Substitutions in a three-helix minibinder against a bacterial DRTGG domain

The target is a bacterial DRTGG domain-containing protein, and the sequence used here may be a single domain of it.

Target sequence: MKLSEVIDVIDGKVLCCTDLLDKEVKFGFSSDLMSDVLTLRDDDILLITGLANVQSVRTAELSDINAIVLVRNKVATQAMIDMATDADIMIITTKHSMFKASGLLFGKGLSPIY

Starting binder, a 67-residue minibinder: NNDAELFTRVYLRAFDDPEFMALYRAIARVARRLRRRPNDPALRRRREQLLAELFDVLMALWEAARQ

Structure prediction before any mutation:
């Protein structure tokens, strides 16, 4: 699933790294617990979270994740946006809750990790 | 007090540790090089080595917090 398709599915708004629209993701992972995200080893993960701060970006970088969806219209801090830009991580916001955003993406074929 | 809650707190505080933060920054630099050369086996090995060292530091910080 291309990130451009992810955006369409969740009615998303891109905050940075628009040059990644053609990048593909295979897995979705929905969590606010960054210590669980830190242990992920799969390629092509889309992180879905309500945690709108630099820790989500740092953890995504350590886990080689290049895209983050912020749910519930969470406002990303400028520090989060700057760090994501430097790390080539796209941030997408959506009005949907974590459950709704995850369900829409799962229904379109995004795979779970576990 | 459970181990999962402590580990989460230790991880969030790890970015205040100079050794952990130095490893995080080194991983970020290698990741930037890998974006230009994604199939370079030396860069991939370097990233894995640094990540293993970062986890070693994290485990030491977690063990110290359990004392």
């Amino acid at each position: 699933m291309k990130l451009s398709e992810v955006i369409d599915v969740i009615d998303g708004k891109v905050l940075c790294c628009t040059d990644l629209l053609d990048k593909e993701v295979k897995f979705g992972f929905s969590s606010d617990l960054m210590s669980d995200v830190l242990t992920l080893r799969d390629d092509d993960i889309l992180l879905i979270t309500g945690l709108a701060n630099v820790q989500s970006v740092r953890t995504a970088e350590l886990s080689d994740i290049n895209a983050i969806v912020l749910v519930r219209n969470k406002v990303a801090t400028q520090a989060m946006i700057d760090m994501a830009t430097d790390a080539d991580i796209m941030i997408i916001t959506t009005k949907h809750s974590m459950f709704k955003a995850s369900g829409l993406l799962f229904g379109k074929g995004l795979s779970p990790i576990y | 007090n459970n181990d999962a809650e402590l580990f989460t707190r230790v991880y969030l505080r790890a970015f205040d540790d100079p050794e952990f933060m130095a490893l995080y920054r080194a991983i970020a630099r290698v990741a930037r090089r890998l974006r230009r050369r994604p199939n370079d086996p030396a860069l991939r090995r370097r990233r894995e080595q640094l990540l293993a060292e970062l986890f070693d530091v994290l485990m030491a910080l977690w063990e110290a917090a359990r004392q």

The site on the target runs from a largely nonpolar patch (L33, M34, S35 and L38), across a helix carrying Q55, R58, T59, E61 and L62, to a helix end and loop at D86, A87 and D88. The binder's first helix covers the patch and the Q55 end of the target helix, its second reaches from R58 to D88, and its third approaches L38, E61 and L62.

All structures and binding effects here are computed, not measured. Each candidate is made from the working design, the best so far, and replaces it only if predicted to bind better. Substitutions are always in the binder.

The first candidate is L51A, in the third helix, where the leucine only grazes target L62. Scored against the target, it shows a large predicted loss in affinity and is dropped. The model can no longer place the binder with confidence. So light a contact hardly explains this, and the leucine may matter more for holding the binder's helices together.

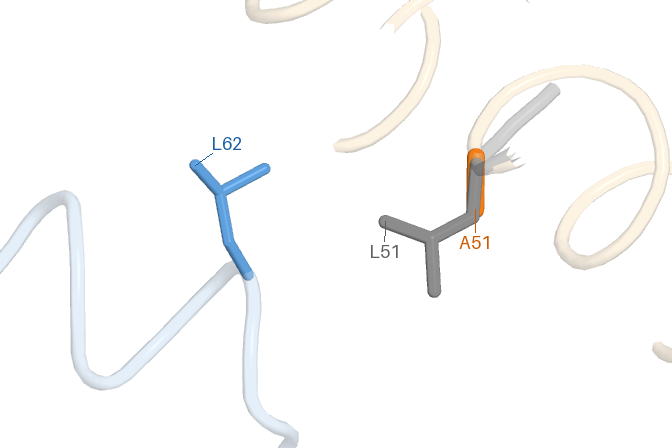
L51A beside target L62, with the old side chain in gray, the new one in orange and the target in blue. Only one of the repeated predictions is pictured each time, with dashes for its possible hydrogen bonds; some don't hold up in repeat predictions, and the text doesn't count them.

I27V shortens a second-helix isoleucine that rests against target L62. It appears detrimental to predicted binding and is not kept. Valine still reaches L62, but with one carbon fewer it probably covers that leucine less snugly.

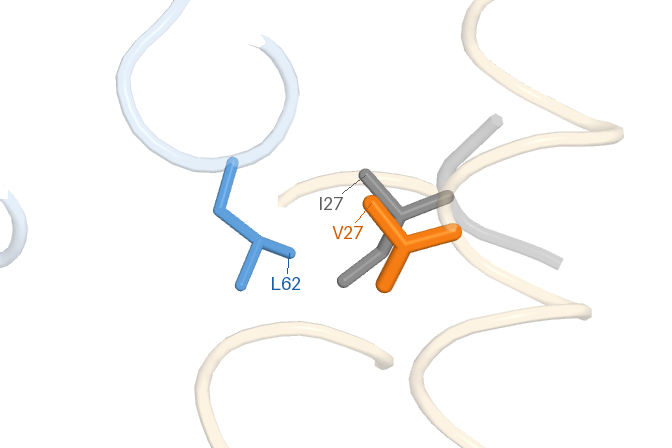
I27V beside target L62.

E5R+L6A changes two first-helix residues, neither in steady contact with the target. Our model estimates that the pair boosts binding, and it becomes the working design. The new residues make no steady contact either, so the interface does not explain the gain. A more positive charge or a change in the helix itself could contribute, and neither substitution can be credited alone.

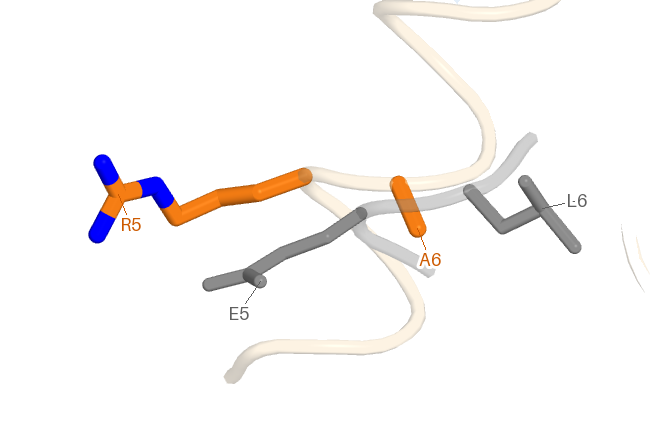
E5R+L6A, with no target residue close enough to be drawn.

A4L enlarges a first-helix alanine that brushes target L33 and S35. Judged against the working design, the variant's predicted hold is looser, so alanine stays. The leucine does settle against L33, yet the added nonpolar contact brings no benefit. Its branched side chain may fit awkwardly at this edge of the site.

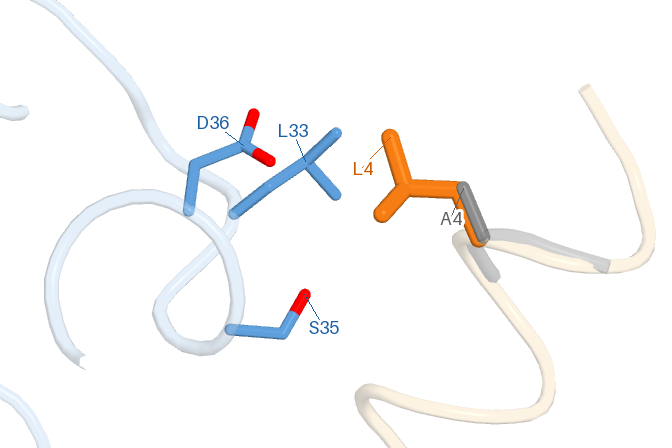
A4L with target L33, S35 and D36.

L58Y replaces a third-helix leucine lying just within reach of target L38. Next to the working design, the variant is predicted to bind much worse and is set aside. The tyrosine grazes target S35 instead, and binder Y11 also gains contact with S35. Farther off, binder R35 stops nestling against target A87, and binder R47 loses its hydrogen bond to the target's E61 backbone. The bulky ring seems to shift the binder enough to disturb the opposite end of the interface.

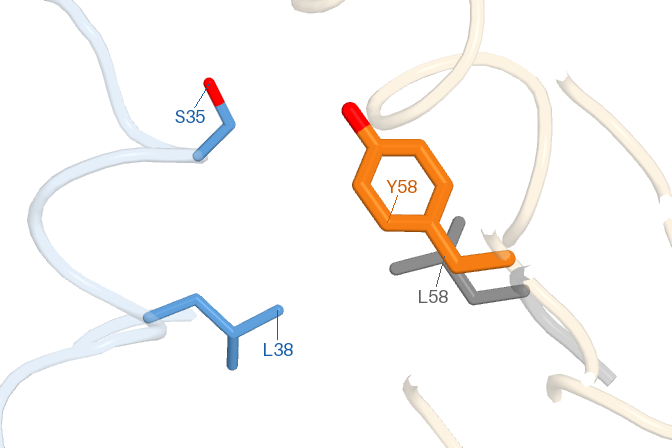
L58Y with target S35 and L38.

F7M+Y24F alters two aromatic residues. Binder F7 leans on target S35, while Y24 lies against target R58 and L62 and hydrogen-bonds to E61. The variant scores as a large predicted loss in affinity and is dropped. No reliable binding pose emerges. Phenylalanine lacks the hydroxyl that bonds to E61, and methionine gives up a flat, rigid ring, so either substitution could be responsible.

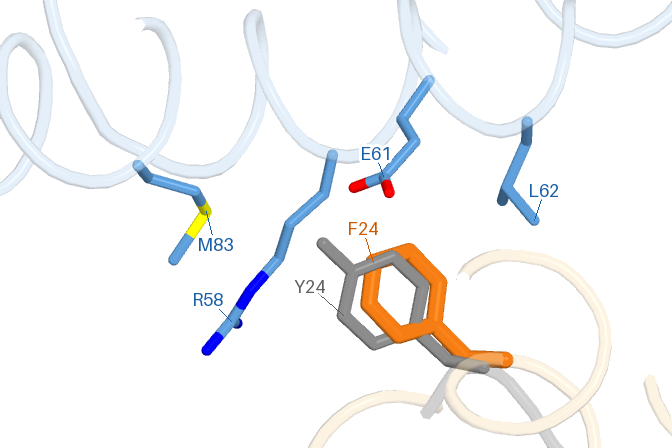
Y24F with target R58, E61, L62 and M83.

A4R returns to the alanine at the edge of target L33 and S35. It appears inconsequential for predicted binding, and the working design stands. The arginine forms a salt bridge with target D36, but an exposed ion pair often gains little over leaving both charges in water. Since arginine is tolerated, size alone is unlikely to explain the result with leucine.

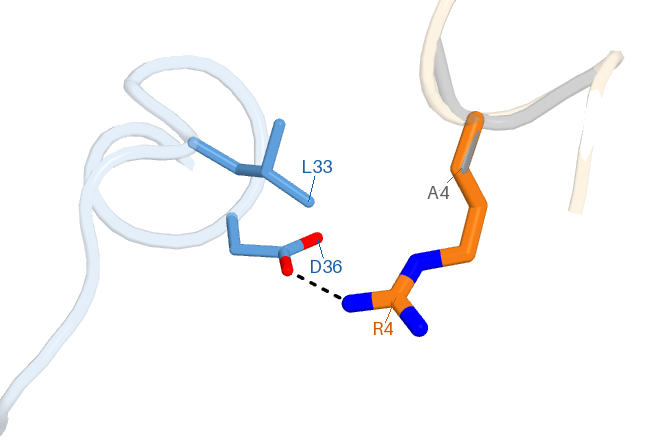
A4R with target L33 and D36.

T8Y+L51N replaces the threonine that touches target L33 and hydrogen-bonds to S35, along with the leucine near target L62. Our model estimates that the pair greatly diminishes binding, and it is not carried forward. The binder has no dependable placement. Tyrosine may be too large for the space at position 8, but removing binder L51 was already very costly by itself, so the tyrosine's share is unknown.

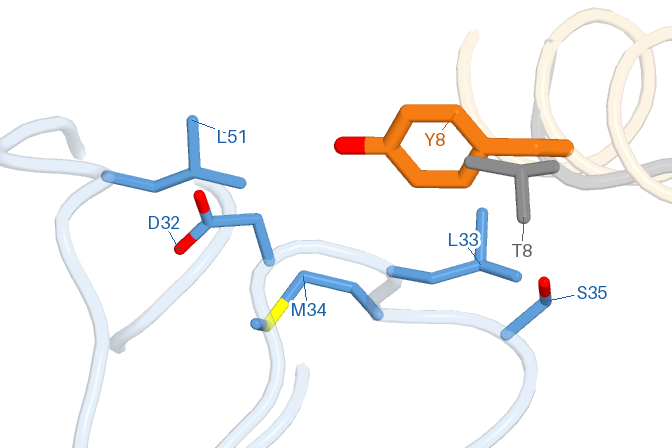
T8Y with the target's D32, L33, M34, S35 and L51.

R35M changes a second-helix arginine that lies along target A87 and D88, hydrogen-bonds to the backbone of D86 and A87, and forms a salt bridge with D88. Against the working design, the variant's predicted hold is far looser, so arginine stays. Methionine keeps only a nonpolar touch on D88. Binder Y24 gains some contact with target E61, but binder R47 loses its bond to the E61 backbone and binder L54 leaves target L62. The arginine's charged tip probably anchors this end, since backbone carbonyls at a helix end and a neighboring aspartate both suit a positive hydrogen-bond donor.

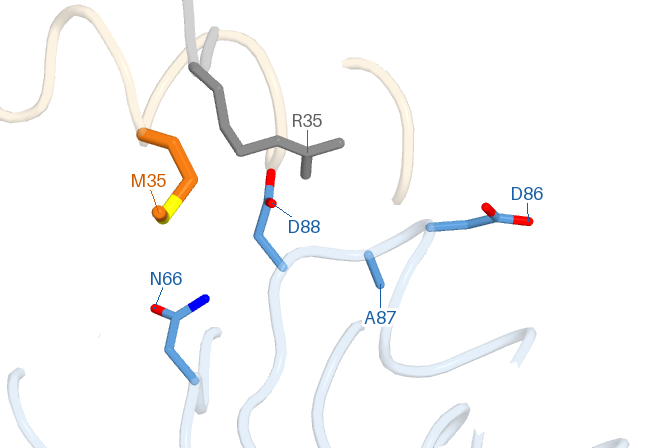
R35M with target N66, D86, A87 and D88.

A28S adds a hydroxyl to a second-helix alanine that just reaches target E61. The variant is predicted to bind better than the working design and takes its place, retaining E5R+L6A. The serine hydrogen-bonds to E61. The likely advantage is that it gives the glutamate another partner while adding almost no bulk.

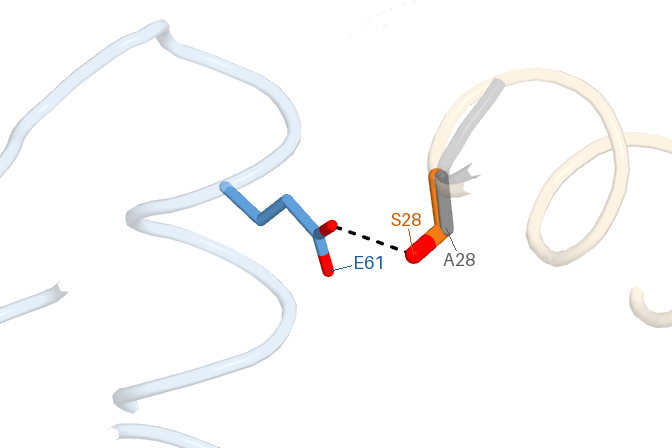
A28S beside target E61.

Y24N replaces the tyrosine that spans target R58 and L62 and bonds to E61. Scored against the target, it shows a large predicted loss in affinity and is dropped. The model finds no convincing arrangement for the complex. Asparagine can donate hydrogen bonds, but it is probably too short to reach E61 from here and cannot supply the ring's broad surface.

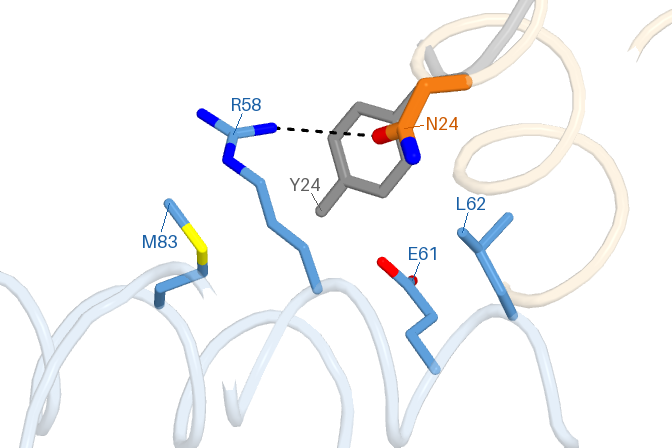
Y24N with target R58, E61, L62 and M83.

T8N changes the first-helix threonine that contacts target L33 and hydrogen-bonds to both the side chain and the backbone of S35. It appears beneficial to predicted binding and joins the working design. Asparagine keeps those interactions, fits against S35 and adds a hydrogen bond to the backbone of target M34. Binder Y11 also comes to rest on S35. The slightly longer polar side chain seems well matched to the exposed backbone at the start of this target helix.

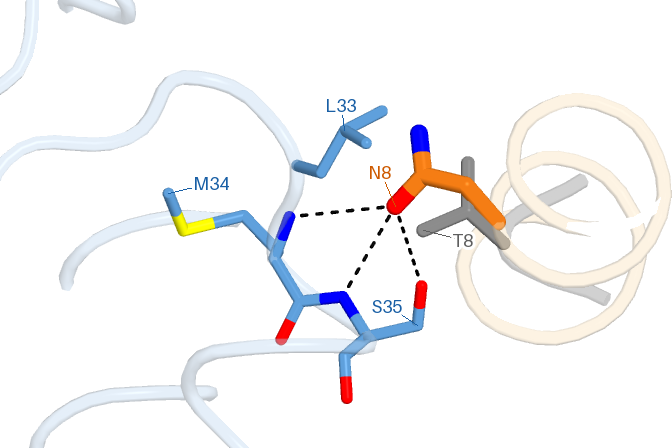
T8N with target L33, M34 and S35.

R35F+R47I replaces two binder arginines. R35 engages target D86, A87 and D88, while R47, in the third helix, hydrogen-bonds to the backbone of target E61 and L62. Our model estimates that binding is greatly diminished, and both arginines stay. The variant cannot be positioned with any certainty. Neither new side chain can donate a hydrogen bond, which plausibly leaves both target regions without a partner. Losing R35 alone was already costly, so this does not establish how much R47 matters.

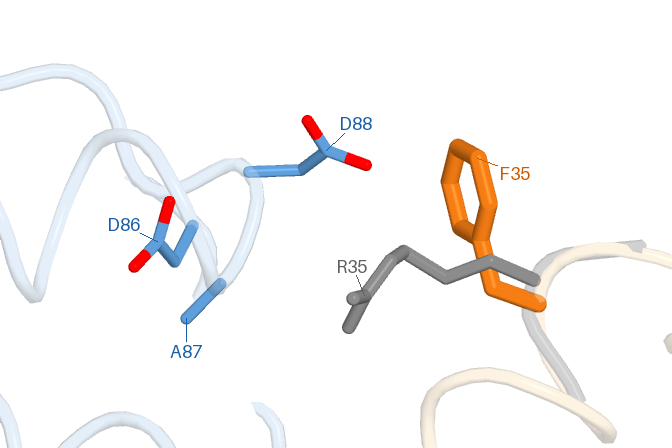
R35F, laid onto the earlier design's pose, with target D86, A87 and D88.

A4D+N8D puts two aspartates in the first helix. The alanine skims target S35, and the asparagine touches L33 and bonds to M34 and S35. Judged against the working design, the predicted hold is neither firmer nor looser, so the pair is not adopted. D4 brushes L33 and S35, and D8 reproduces the asparagine's contacts, although binder F15 loses touch with target Q55. Aspartate and asparagine share a shape and both accept hydrogen bonds, which may be what position 8 needs.

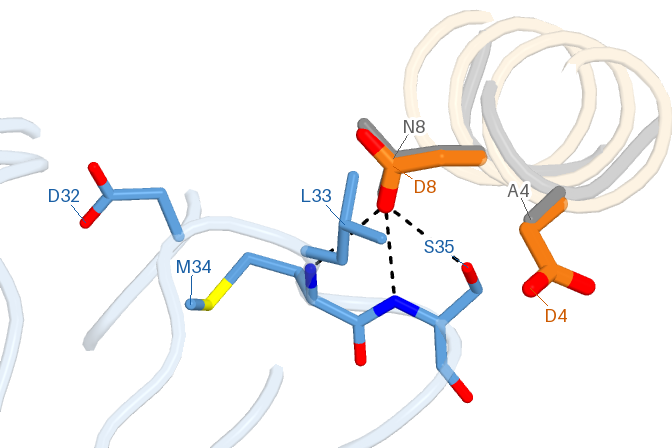
A4D+N8D with target D32, L33, M34 and S35.

L12A+Y24M changes the tyrosine facing target R58, E61 and L62, and a first-helix leucine that sits against target M34 and Q55 and bonds to Q55 through its own backbone. Next to the working design, the variant is predicted to bind much worse and is set aside. Alanine retains only a faint contact with Q55. Methionine lies against R58, E61 and L62 but makes no hydrogen bond. Lost packing at position 12 and the lost bond at position 24 could both contribute.

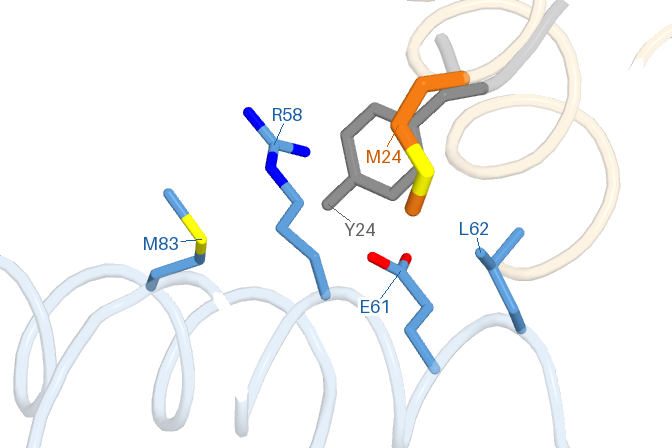
Y24M with target R58, E61, L62 and M83.

F7S+F15Y changes two first-helix phenylalanines, F7 against target S35 and F15 against target Q55 and R58. The variant scores as a large predicted loss in affinity and is dropped. Tyrosine keeps the contacts of F15, whereas serine scarcely reaches S35. Hydrogen bonds also disappear elsewhere, from binder N8 to target S35, binder L12 to target Q55, and binder R47 to the target's E61 backbone. Removing the ring at position 7 may unseat the helix, though the new hydroxyl at position 15 cannot be ruled out.

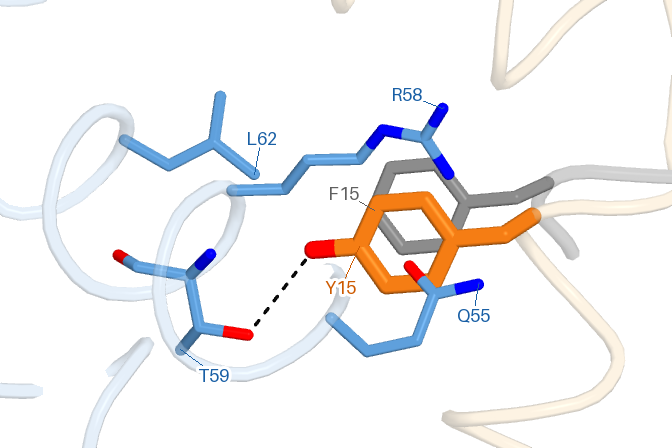
F15Y with target Q55, R58, T59 and L62.

N8M+Y11V replaces the asparagine bonded to target M34 and S35, and a tyrosine that contacts target M34, S35, L38 and T59 and hydrogen-bonds to T59. The pair appears highly detrimental to predicted binding and is not kept. No trustworthy pose remains. Methionine cannot reproduce the asparagine's polar bonds, and valine has neither the tyrosine's reach nor its hydroxyl, so both may weaken the first helix's footing.

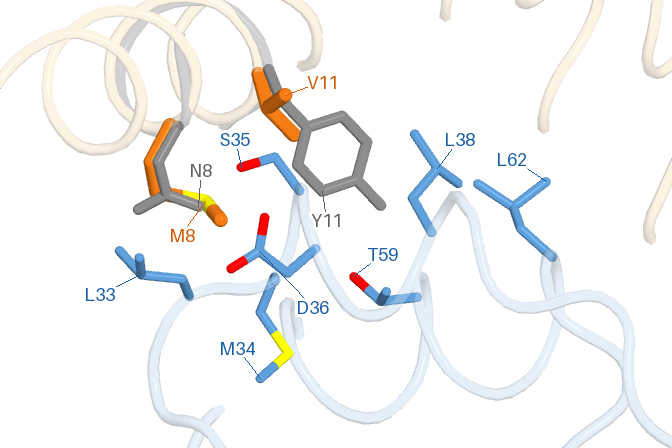
N8M+Y11V, laid onto the earlier design's pose, with target L33, M34, S35, D36, L38, T59 and L62.

F55Y adds a hydroxyl to a third-helix ring that rests on target L38. Our model estimates no real change in binding, and phenylalanine stays. The tyrosine has no steady contact with the target, which suggests that this particular touch on L38 contributes little.

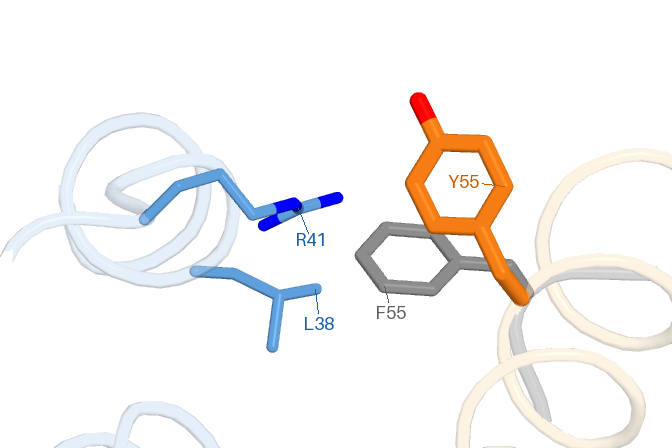
F55Y with target L38 and R41.

L12M+R25E changes the leucine against target M34 and Q55, and reverses the charge of a second-helix arginine with no steady target contact. The variant's predicted hold is neither firmer nor looser, so the working design stands. Methionine preserves the leucine's contacts, including the backbone bond to Q55, and the glutamate remains clear of the target. A nonpolar side chain of similar size seems to serve at position 12.

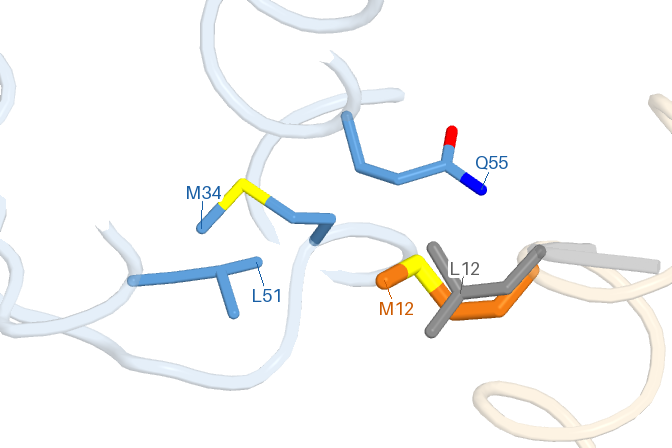
L12M with the target's M34, L51 and Q55.

The best design overall carries E5R+L6A+T8N+A28S. It is predicted to bind far better than the starting binder, and its interface is modelled with confidence.

Final sequence: NNDARAFNRVYLRAFDDPEFMALYRAISRVARRLRRRPNDPALRRRREQLLAELFDVLMALWEAARQ

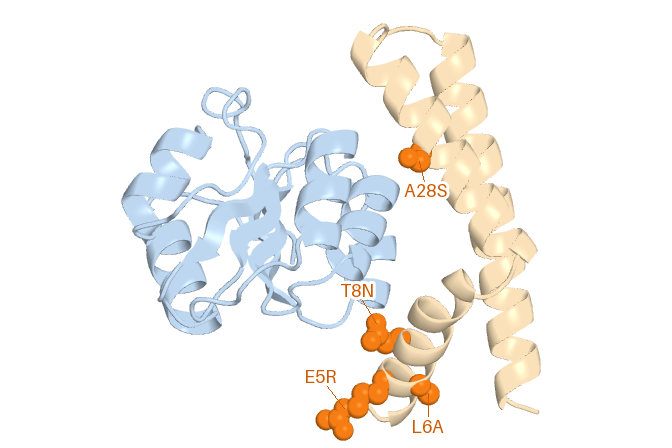
The final complex, with the target in pale blue, the binder in pale orange and the side chains that differ from the start as orange spheres.

The predictions favor a binder that combines close nonpolar packing with well-placed hydrogen bonds in three parts of the site. At target M34 and S35, they favor a short polar side chain at binder position 8: asparagine improves on threonine, and aspartate is tolerated alongside A4D. Around it, F7, Y11, a leucine or methionine at 12, and F15 cover the surface from S35 to R58. The evidence for those surrounding residues comes only from paired substitutions.

At target E61 and L62, the predictions favor tyrosine at binder position 24 for its ring and hydroxyl, isoleucine over valine at 27, and serine at 28 as another partner for the glutamate. Binder R47 bonds to the backbone here, though it is never changed alone. At target D86 to D88, they favor arginine at binder position 35, which serves both the backbone and the acidic side chain.

The changes to avoid, on these predictions, are nonpolar replacements for that arginine, removal of Y24 or L51, tyrosine at 58 and leucine at 4, all in the binder. Positions 25 and 55 look more forgiving, and R5 with A6 is worth keeping although its benefit is unexplained. An extra contact at the edge of the site is not enough in itself: the additions that improve predicted affinity are hydrogen bonds from small side chains already facing the target.